# Tuning a nanobody against an Amphi-Trp protein

The target is an Amphi-Trp domain-containing protein from Streptomyces.

Target sequence: MTQIEVRVTGGADSEEELRSLLRWLKADDDIGRGVHGVLASSEPARPDHLGVLLDLISLGVSGGLSAAQLSLAIDQWRAGRRGARRVTLRRDGWEIEVDGADARTVREIAELLREHTDEEQGDAGGPA

Starting nanobody, numbered sequentially: QVQLVETGGGLVQPGGSLRLSCTASGFTFGDYAMNWVRQAPGKGLEWLSSINGNGNIRLYADSVKGRFTISRDNAKNTLYLQMNSLQPDDTAVYFCAKSSTGDIGSGMDYWGQGTQVTVSS

Co-folded model of the target and the binder:
Amino acid sequence: MTQIEVRVTGGADSEEELRSLLRWLKADDDIGRGVHGVLASSEPARPDHLGVLLDLISLGVSGGLSAAQLSLAIDQWRAGRRGARRVTLRRDGWEIEVDGADARTVREIAELLREHTDEEQGDAGGPA
Amino acid sequence: QVQLVETGGGLVQPGGSLRLSCTASGFTFGDYAMNWVRQAPGKGLEWLSSINGNGNIRLYADSVKGRFTISRDNAKNTLYLQMNSLQPDDTAVYFCAKSSTGDIGSGMDYWGQGTQVTVSS
């Protein structure tokens, strides 16, 4: 079984994002039986601090699951979340980054740019 | 006919930076994953980085993670590799390669001719 560290940046609540992602991966019809994960910390507890921040998933992956299958499932999770995120998968030998804004946010930005370019020269929508 | 042409190689001092470009023609560029691979003198091929068709999934080998950044501009049919913190061990011919599908991890079916990068005082 291969161990992969999974991190999410860009969300409002890192632990909530990680729990959501782990539920998503476990629920996936194609990969869910091949993954097992727990939330973990990249830092040991410090004597003068309150508890330990859970900032990654330690994901166990059965043989046969590929980096491509995991990346696709994570990209599907990311696309369904509001706002931009970056998910990083890391193991010995390689790292994968999956990022981007959700489809709704991208469409909203495109609409705002079109409205701000309202010079009507033709039928192509708003000019600059 | 698929063609891939790398440019941007050259001589650079240790700690320096270069940006490689790979211009593609003969296929729908945005439908395919793309790859960077290098070959140091007297060594085999070393895969470095891959990027999916729309550019939002990127994969890096440990040897270059944190120093190299892969990107693409599908409107210009161009793949890029930004190389920072270059060291003499990065001296190699750098090739771009087209994957057979839009997903990372698929096989590489077409290769460019390569561009030489030399890191030396």

All structures and outcomes here are computed predictions, not laboratory measurements.

## Arg58His and Leu59Tyr

Problem: In the binder's CDR2 loop, Arg58 forms salt bridges with target Glu97 and Asp99, while Leu59 rests against target Trp94 and Ile96. Does Arg58His with Leu59Tyr improve predicted binding, or is it a liability?

Solution: It's a predicted liability, so the starting design remains the parent. The candidate cannot be placed reliably on the target, and either replacement could be responsible.

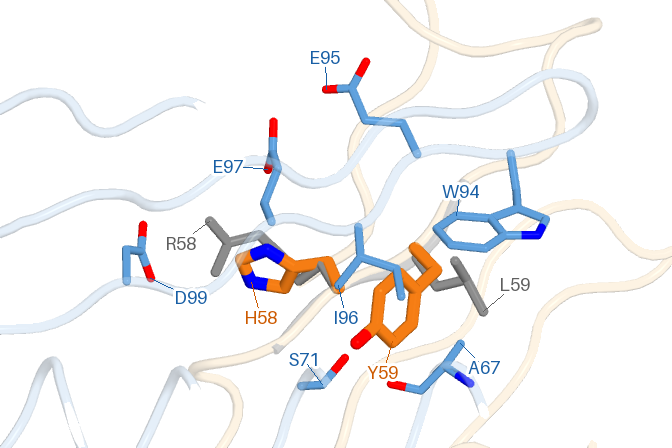
Arg58His and Leu59Tyr on the parent's pose near target Trp94 and Glu97, with old side chains gray, new ones orange and target residues blue. Only one of the repeated predictions is pictured each time, with dashes for its possible hydrogen bonds; the text follows the consensus of the predictions, so the two can differ.

## Ile57Val

Problem: Binder Ile57, in CDR2, nestles against target Ser71, Asp75 and Val98. How is predicted binding affected by Ile57Val?

Solution: Negatively, and no dependable binding mode emerges. Valine is just one carbon smaller, which suggests that this spot needs isoleucine's full reach.

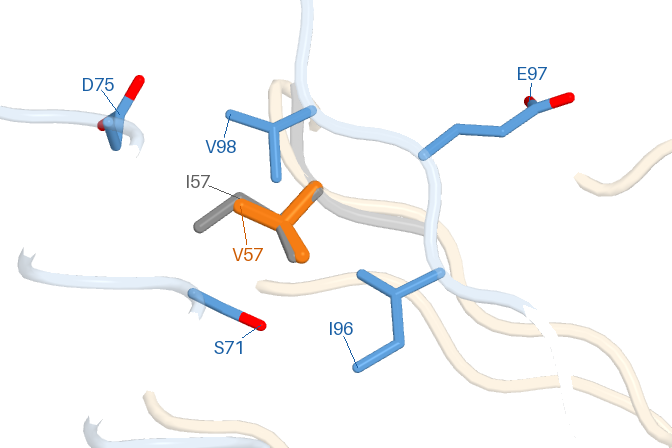
Ile57Val on the parent's pose, near target Ser71, Asp75 and Val98.

## Asn56Arg

Problem: Binder Asn56, in CDR2, hydrogen-bonds to target Asp75 and the backbone of target Asp99. Is the Asn56Arg candidate predicted to bind more strongly?

Solution: No, it is predicted to bind more weakly, and its placement is uncertain. Arginine's charge complements the nearby aspartates, but its length may not fit.

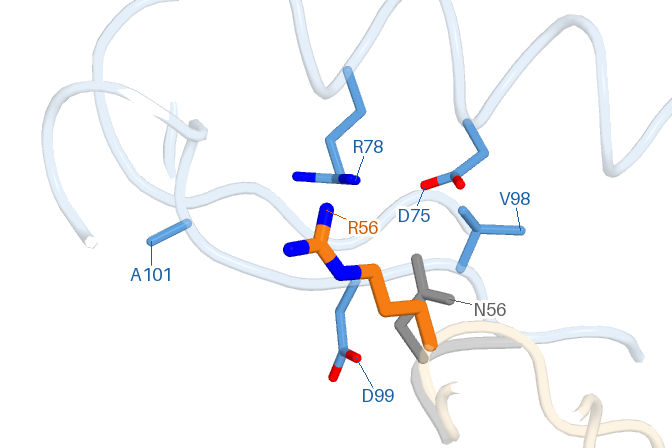
Asn56Arg on the parent's pose, near target Asp75, Arg78 and Asp99.

## Asp103Phe

Problem: Binder Asp103, in CDR3, only grazes target Leu72. How does predicted affinity change with Asp103Phe?

Solution: Predicted affinity falls, with no convincing complex. Phenylalanine seems a natural partner for leucine, and the contacts do not explain the loss.

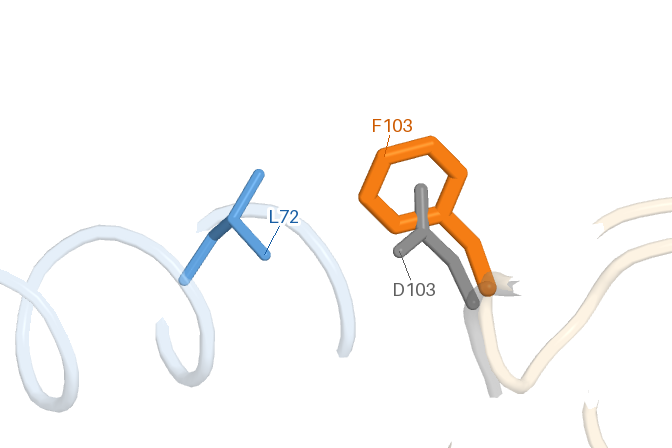
Asp103Phe on the parent's pose, near target Leu72.

## Arg58Gln and Leu59Val

Problem: Binder Arg58 pairs with target Glu97 and Asp99, and binder Leu59 touches target Trp94 and Ile96. Does Arg58Gln with Leu59Val improve or worsen modelled binding?

Solution: It worsens it, leaving the new contacts unknown. Lost charge, a smaller hydrophobic side chain or both could be the cause.

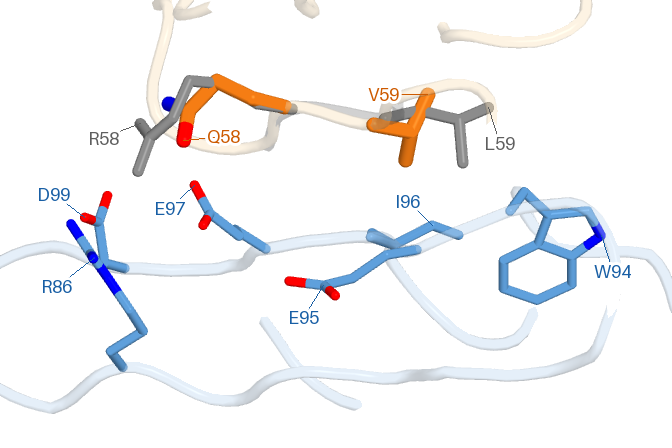
Arg58Gln and Leu59Val on the parent's pose, near target Trp94, Ile96 and Glu97.

## Arg58His

Problem: Binder Arg58 reaches its two acidic partners despite the like charge of nearby target Arg86. What happens to predicted binding with Arg58His alone?

Solution: It weakens, with no reliable placement even though Leu59 is intact. Histidine, shorter and mostly uncharged, probably cannot sustain the salt bridges.

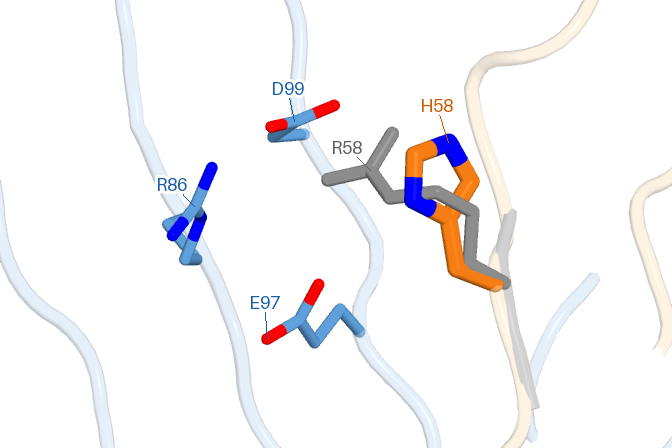
Arg58His on the parent's pose, near target Arg86, Glu97 and Asp99.

## Asn56Asp and Asp103Phe

Problem: Binder Asn56 hydrogen-bonds to target Asp75 and Asp99, while binder Asp103 brushes target Leu72. Does Asn56Asp with Asp103Phe improve predicted binding, or is it a liability?

Solution: It's a predicted liability, and the complex is unresolved. Asp56 might repel the target's aspartates, but Asp103Phe already loses alone, so Asp56's share is unknown.

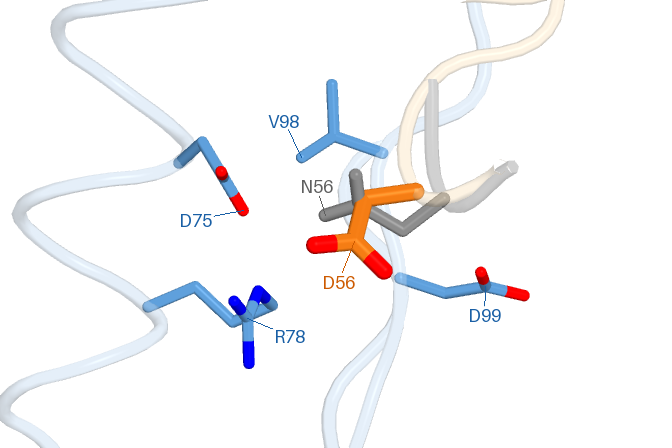
Asn56Asp on the parent's pose, near target Asp75 and Asp99.

## Arg58Lys and Leu59Val

Problem: Binder Arg58 bridges target Glu97 and Asp99, while binder Leu59 meets target Trp94 and Ile96. How is computed binding affected by Arg58Lys with Leu59Val?

Solution: Negatively, with no trustworthy fit. Keeping the positive charge is not enough here; lysine's different tip, valine's shorter reach or both may matter.

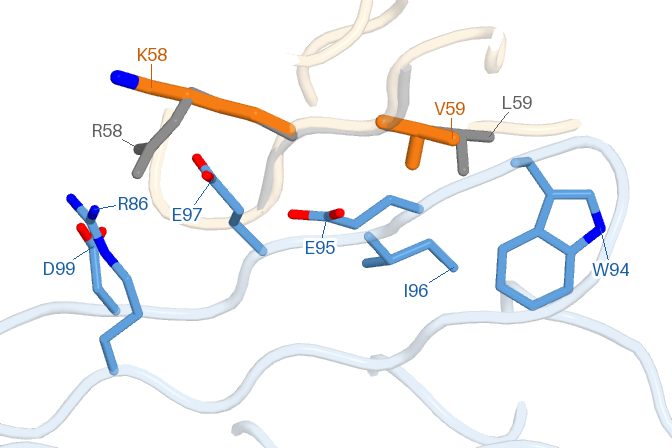
Arg58Lys and Leu59Val on the parent's pose, near target Trp94, Glu97 and Asp99.

## Ile57Lys

Problem: Binder Ile57 touches the target's acidic Asp75 as well as its Ser71 and Val98. Is the Ile57Lys candidate predicted to bind more strongly?

Solution: No, weaker binding is expected, and its position is unclear. Any attraction to Asp75 probably fails to repay putting a charge where a hydrophobic side chain sits.

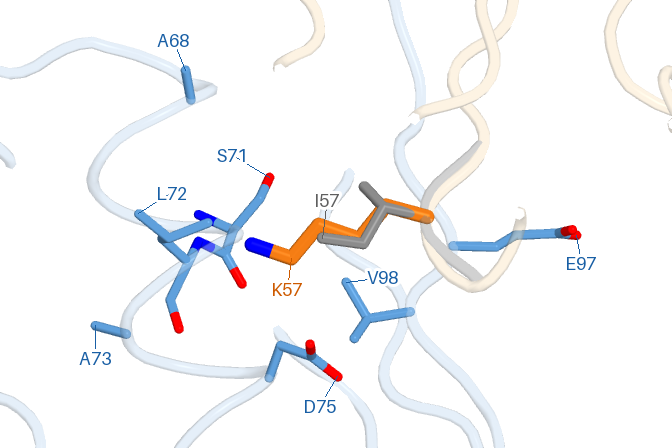
Ile57Lys on the parent's pose, near target Ser71, Asp75 and Val98.

## Arg58Ala

Problem: Besides making salt bridges, binder Arg58 pairs its backbone with that of target Glu97. What change in predicted affinity results from Arg58Ala?

Solution: Predicted affinity falls, and no firm arrangement appears. Alanine could still make the backbone bond, so the arginine side chain itself seems important.

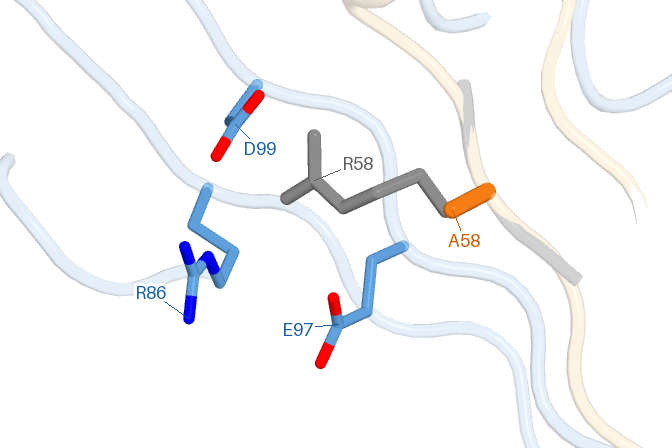
Arg58Ala on the parent's pose, near target Glu97 and Asp99.

## Asn56Glu and Ile104Val

Problem: Binder Asn56 bonds with target Asp75 and Asp99, and Ile104 in CDR3 leans on target Ala68. Does Asn56Glu with Ile104Val improve or worsen predicted binding?

Solution: It worsens it, and the interface is poorly defined. Glutamate may repel the aspartates and valine may fall short of Ala68, but these effects cannot be separated.

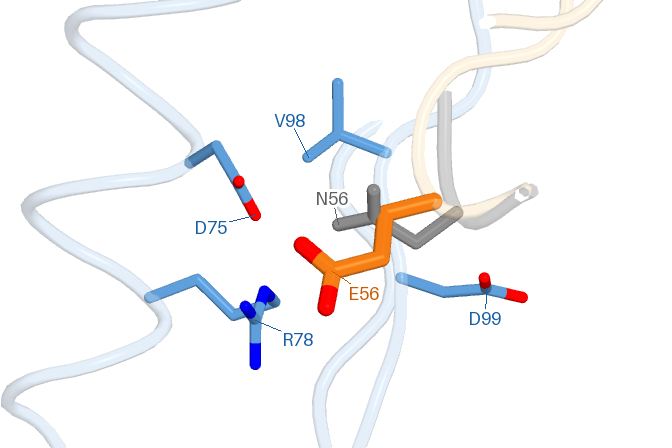
Asn56Glu on the parent's pose, near target Asp75 and Asp99.

## Ile57Phe

Problem: Binder Ile57 contacts both a target helix, at Ser71 and Asp75, and a target strand, at Val98. What happens to modelled binding with Ile57Phe?

Solution: It gets weaker, with no credible docking. The ring is probably too bulky. With valine and lysine also losing, the site seems selective for shape and chemistry.

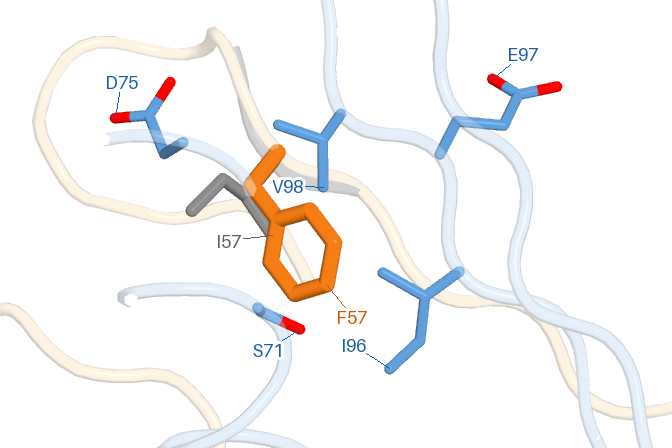
Ile57Phe on the parent's pose, near target Ser71, Asp75 and Val98.

## Asn56Lys and Ile104Tyr

Problem: Binder Asn56 hydrogen-bonds to target Asp75 and Asp99, while binder Ile104 touches target Ala68. Does Asn56Lys with Ile104Tyr improve predicted binding, or is it a liability?

Solution: It's a predicted liability, with uncertain contacts. Lysine may be too long, as suspected for arginine, or tyrosine may crowd the target helix.

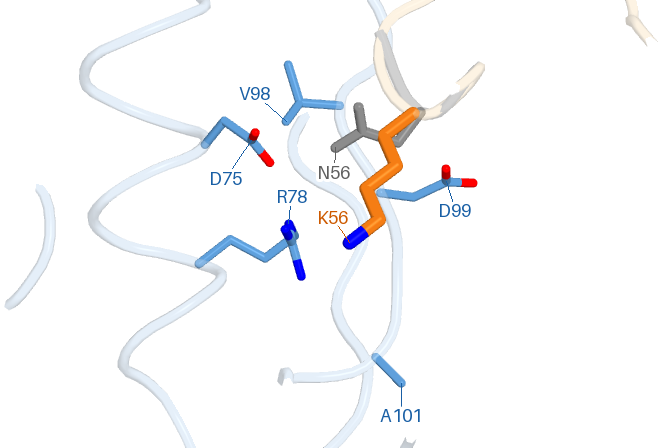
Asn56Lys on the parent's pose, near target Asp75, Arg78 and Asp99.

## Arg58Asn

Problem: Binder Arg58 engages the carboxylates of target Glu97 and Asp99. How is predicted binding affected by Arg58Asn?

Solution: Negatively, and the candidate finds no clear position. A short, neutral amide can hydrogen-bond, but apparently cannot replace arginine's reach and charge.

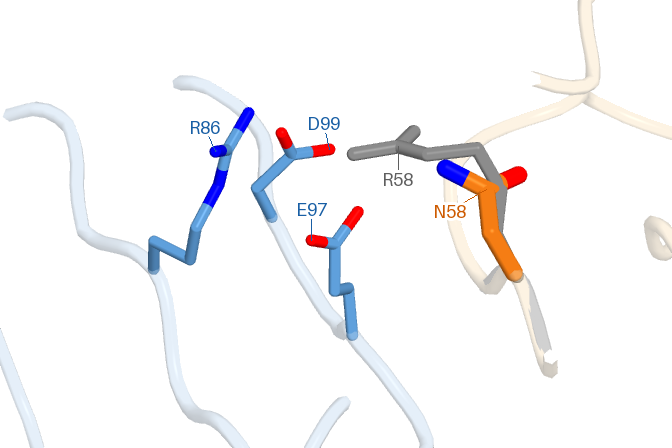
Arg58Asn on the parent's pose, near target Glu97 and Asp99.

## Leu59Trp and Asp103Gln

Problem: Binder Leu59 lies against target Trp94 and Ile96, while binder Asp103 skims target Leu72. Is the candidate with Leu59Trp and Asp103Gln predicted to bind more strongly?

Solution: Yes, it is predicted to bind far more strongly, and it becomes the parent. Trp59 keeps both of leucine's partners, and Gln103 now rests against Leu72. The binder shifts, and its framework Lys65 leaves the like-charged target Arg90 and gains a salt bridge with target Glu97.

Tryptophan may cover the hydrophobic patch more fully, and neutral glutamine may suit Leu72 better than aspartate does. Neither replacement is tested alone, so the credit belongs to the pair.

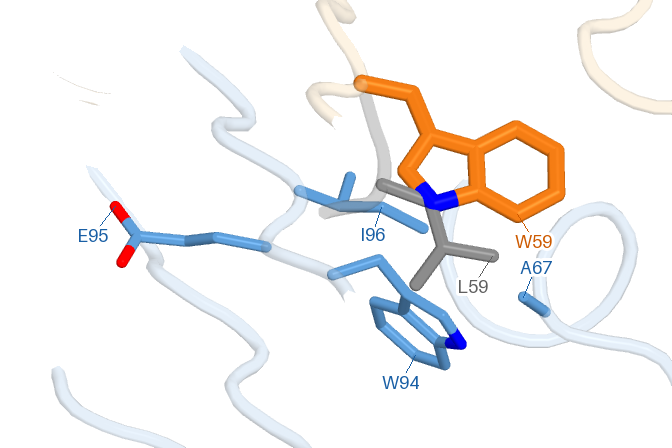
Leu59Trp near target Ala67, Trp94 and Ile96.

## Arg58Tyr and Trp59His

Problem: In the new parent, Arg58 still pairs with target Glu97 and Asp99, and Trp59 covers target Trp94 and Ile96. How does predicted affinity change with Arg58Tyr and Trp59His?

Solution: Predicted affinity falls sharply, with no reliable complex, so the parent stays. Removing a positive charge while making its neighbor smaller and more polar likely undermines both sets of contacts.

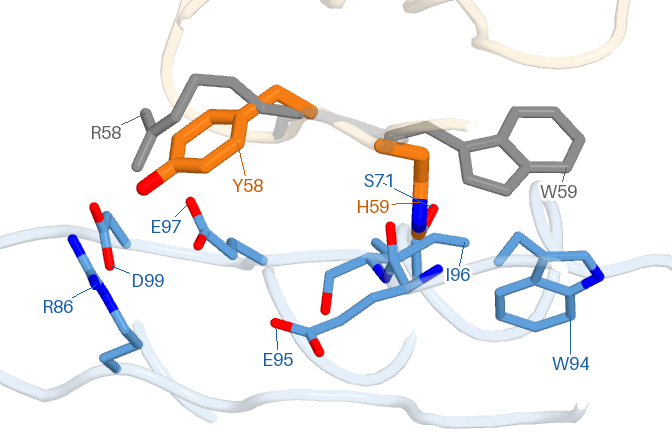
Arg58Tyr and Trp59His on the parent's pose, near target Trp94, Ile96, Glu97 and Asp99.

## Asn56His

Problem: Binder Asn56 hydrogen-bonds to target Asp75 and the backbone of target Asp99. Does Asn56His improve or worsen predicted binding?

Solution: It improves it, and this candidate becomes the parent. With a shift in pose, His56 hydrogen-bonds to target Asp75 and Arg78 and lies against target Asp75, Asp99 and Gly100. Of the two bonds to Asp99, the backbone-to-backbone one remains. The compact ring probably helps by adding contact surface while both donating and accepting hydrogen bonds.

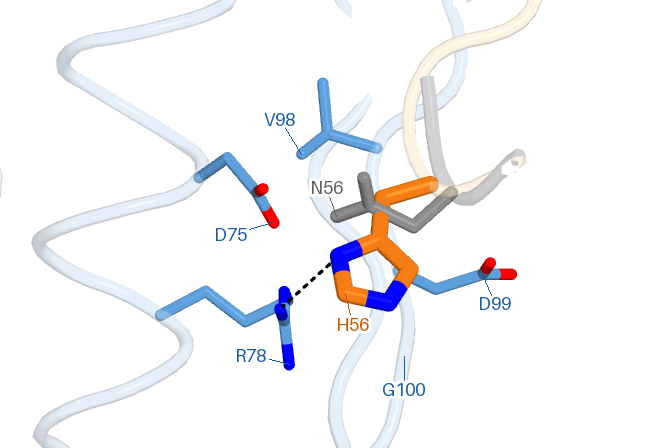
Asn56His near target Asp75, Arg78, Asp99 and Gly100.

## Arg58Lys

Problem: Binder Arg58 retains its salt bridges with target Glu97 and Asp99 and its backbone bond to Glu97. What happens to predicted binding with Arg58Lys alone?

Solution: It gets much weaker, and the parent stays. The binder shifts, and Lys58 loses those interactions, merely grazing target Glu95. Binder His56 also parts from target Gly100, and binder Ile104 from target Ala68. Since the charge is unchanged, arginine's broad guanidinium group is probably what holds both carboxylates.

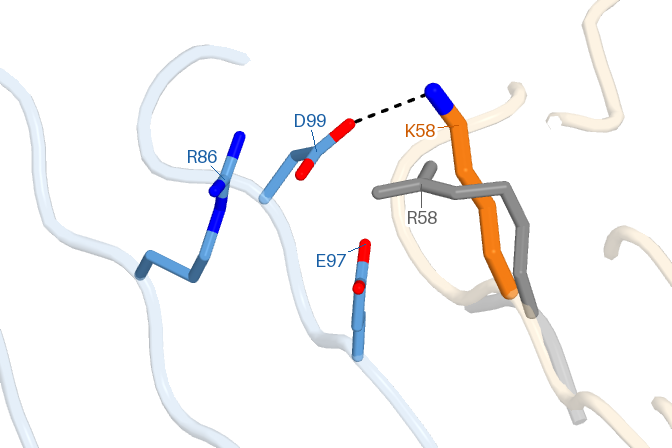
Arg58Lys near target Arg86, Glu97 and Asp99.

## What this target wants

The best design carries Asn56His, Leu59Trp and Asp103Gln. It is predicted to bind far better than the start, with a confidently modelled interface.

Final sequence: QVQLVETGGGLVQPGGSLRLSCTASGFTFGDYAMNWVRQAPGKGLEWLSSINGNGHIRWYADSVKGRFTISRDNAKNTLYLQMNSLQPDDTAVYFCAKSSTGQIGSGMDYWGQGTQVTVSS

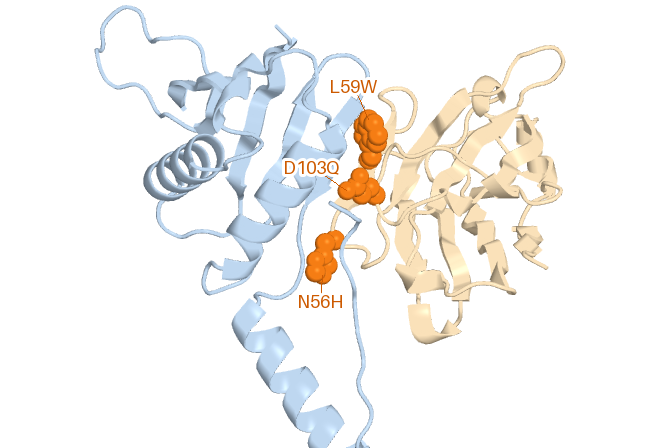
The final complex, with the target pale blue, the binder pale orange and the changed side chains as orange spheres.

The predictions favor a binder whose positions 56, 58, 60 and 62 make backbone bonds along the target's Gly93 to Asp99 stretch. Within CDR2, they favor histidine's compact polar ring at 56, isoleucine's hydrophobic shape at 57 and arginine at 58 for the target's acidic pair. A large aromatic tryptophan at 59 does well together with glutamine at 103. Further out, binder Asp62 and Lys65 form salt bridges with target Arg90 and Glu95, respectively, and binder Ile104 touches target Ala68.

The predictions disfavor every tested replacement of binder Ile57 or Arg58, even conservative ones, as well as arginine at 56 and phenylalanine at 103. Other charged residues at 56, valine, histidine or tyrosine at 59, and valine or tyrosine at 104 appear only in losing pairs, so the case against them is less certain.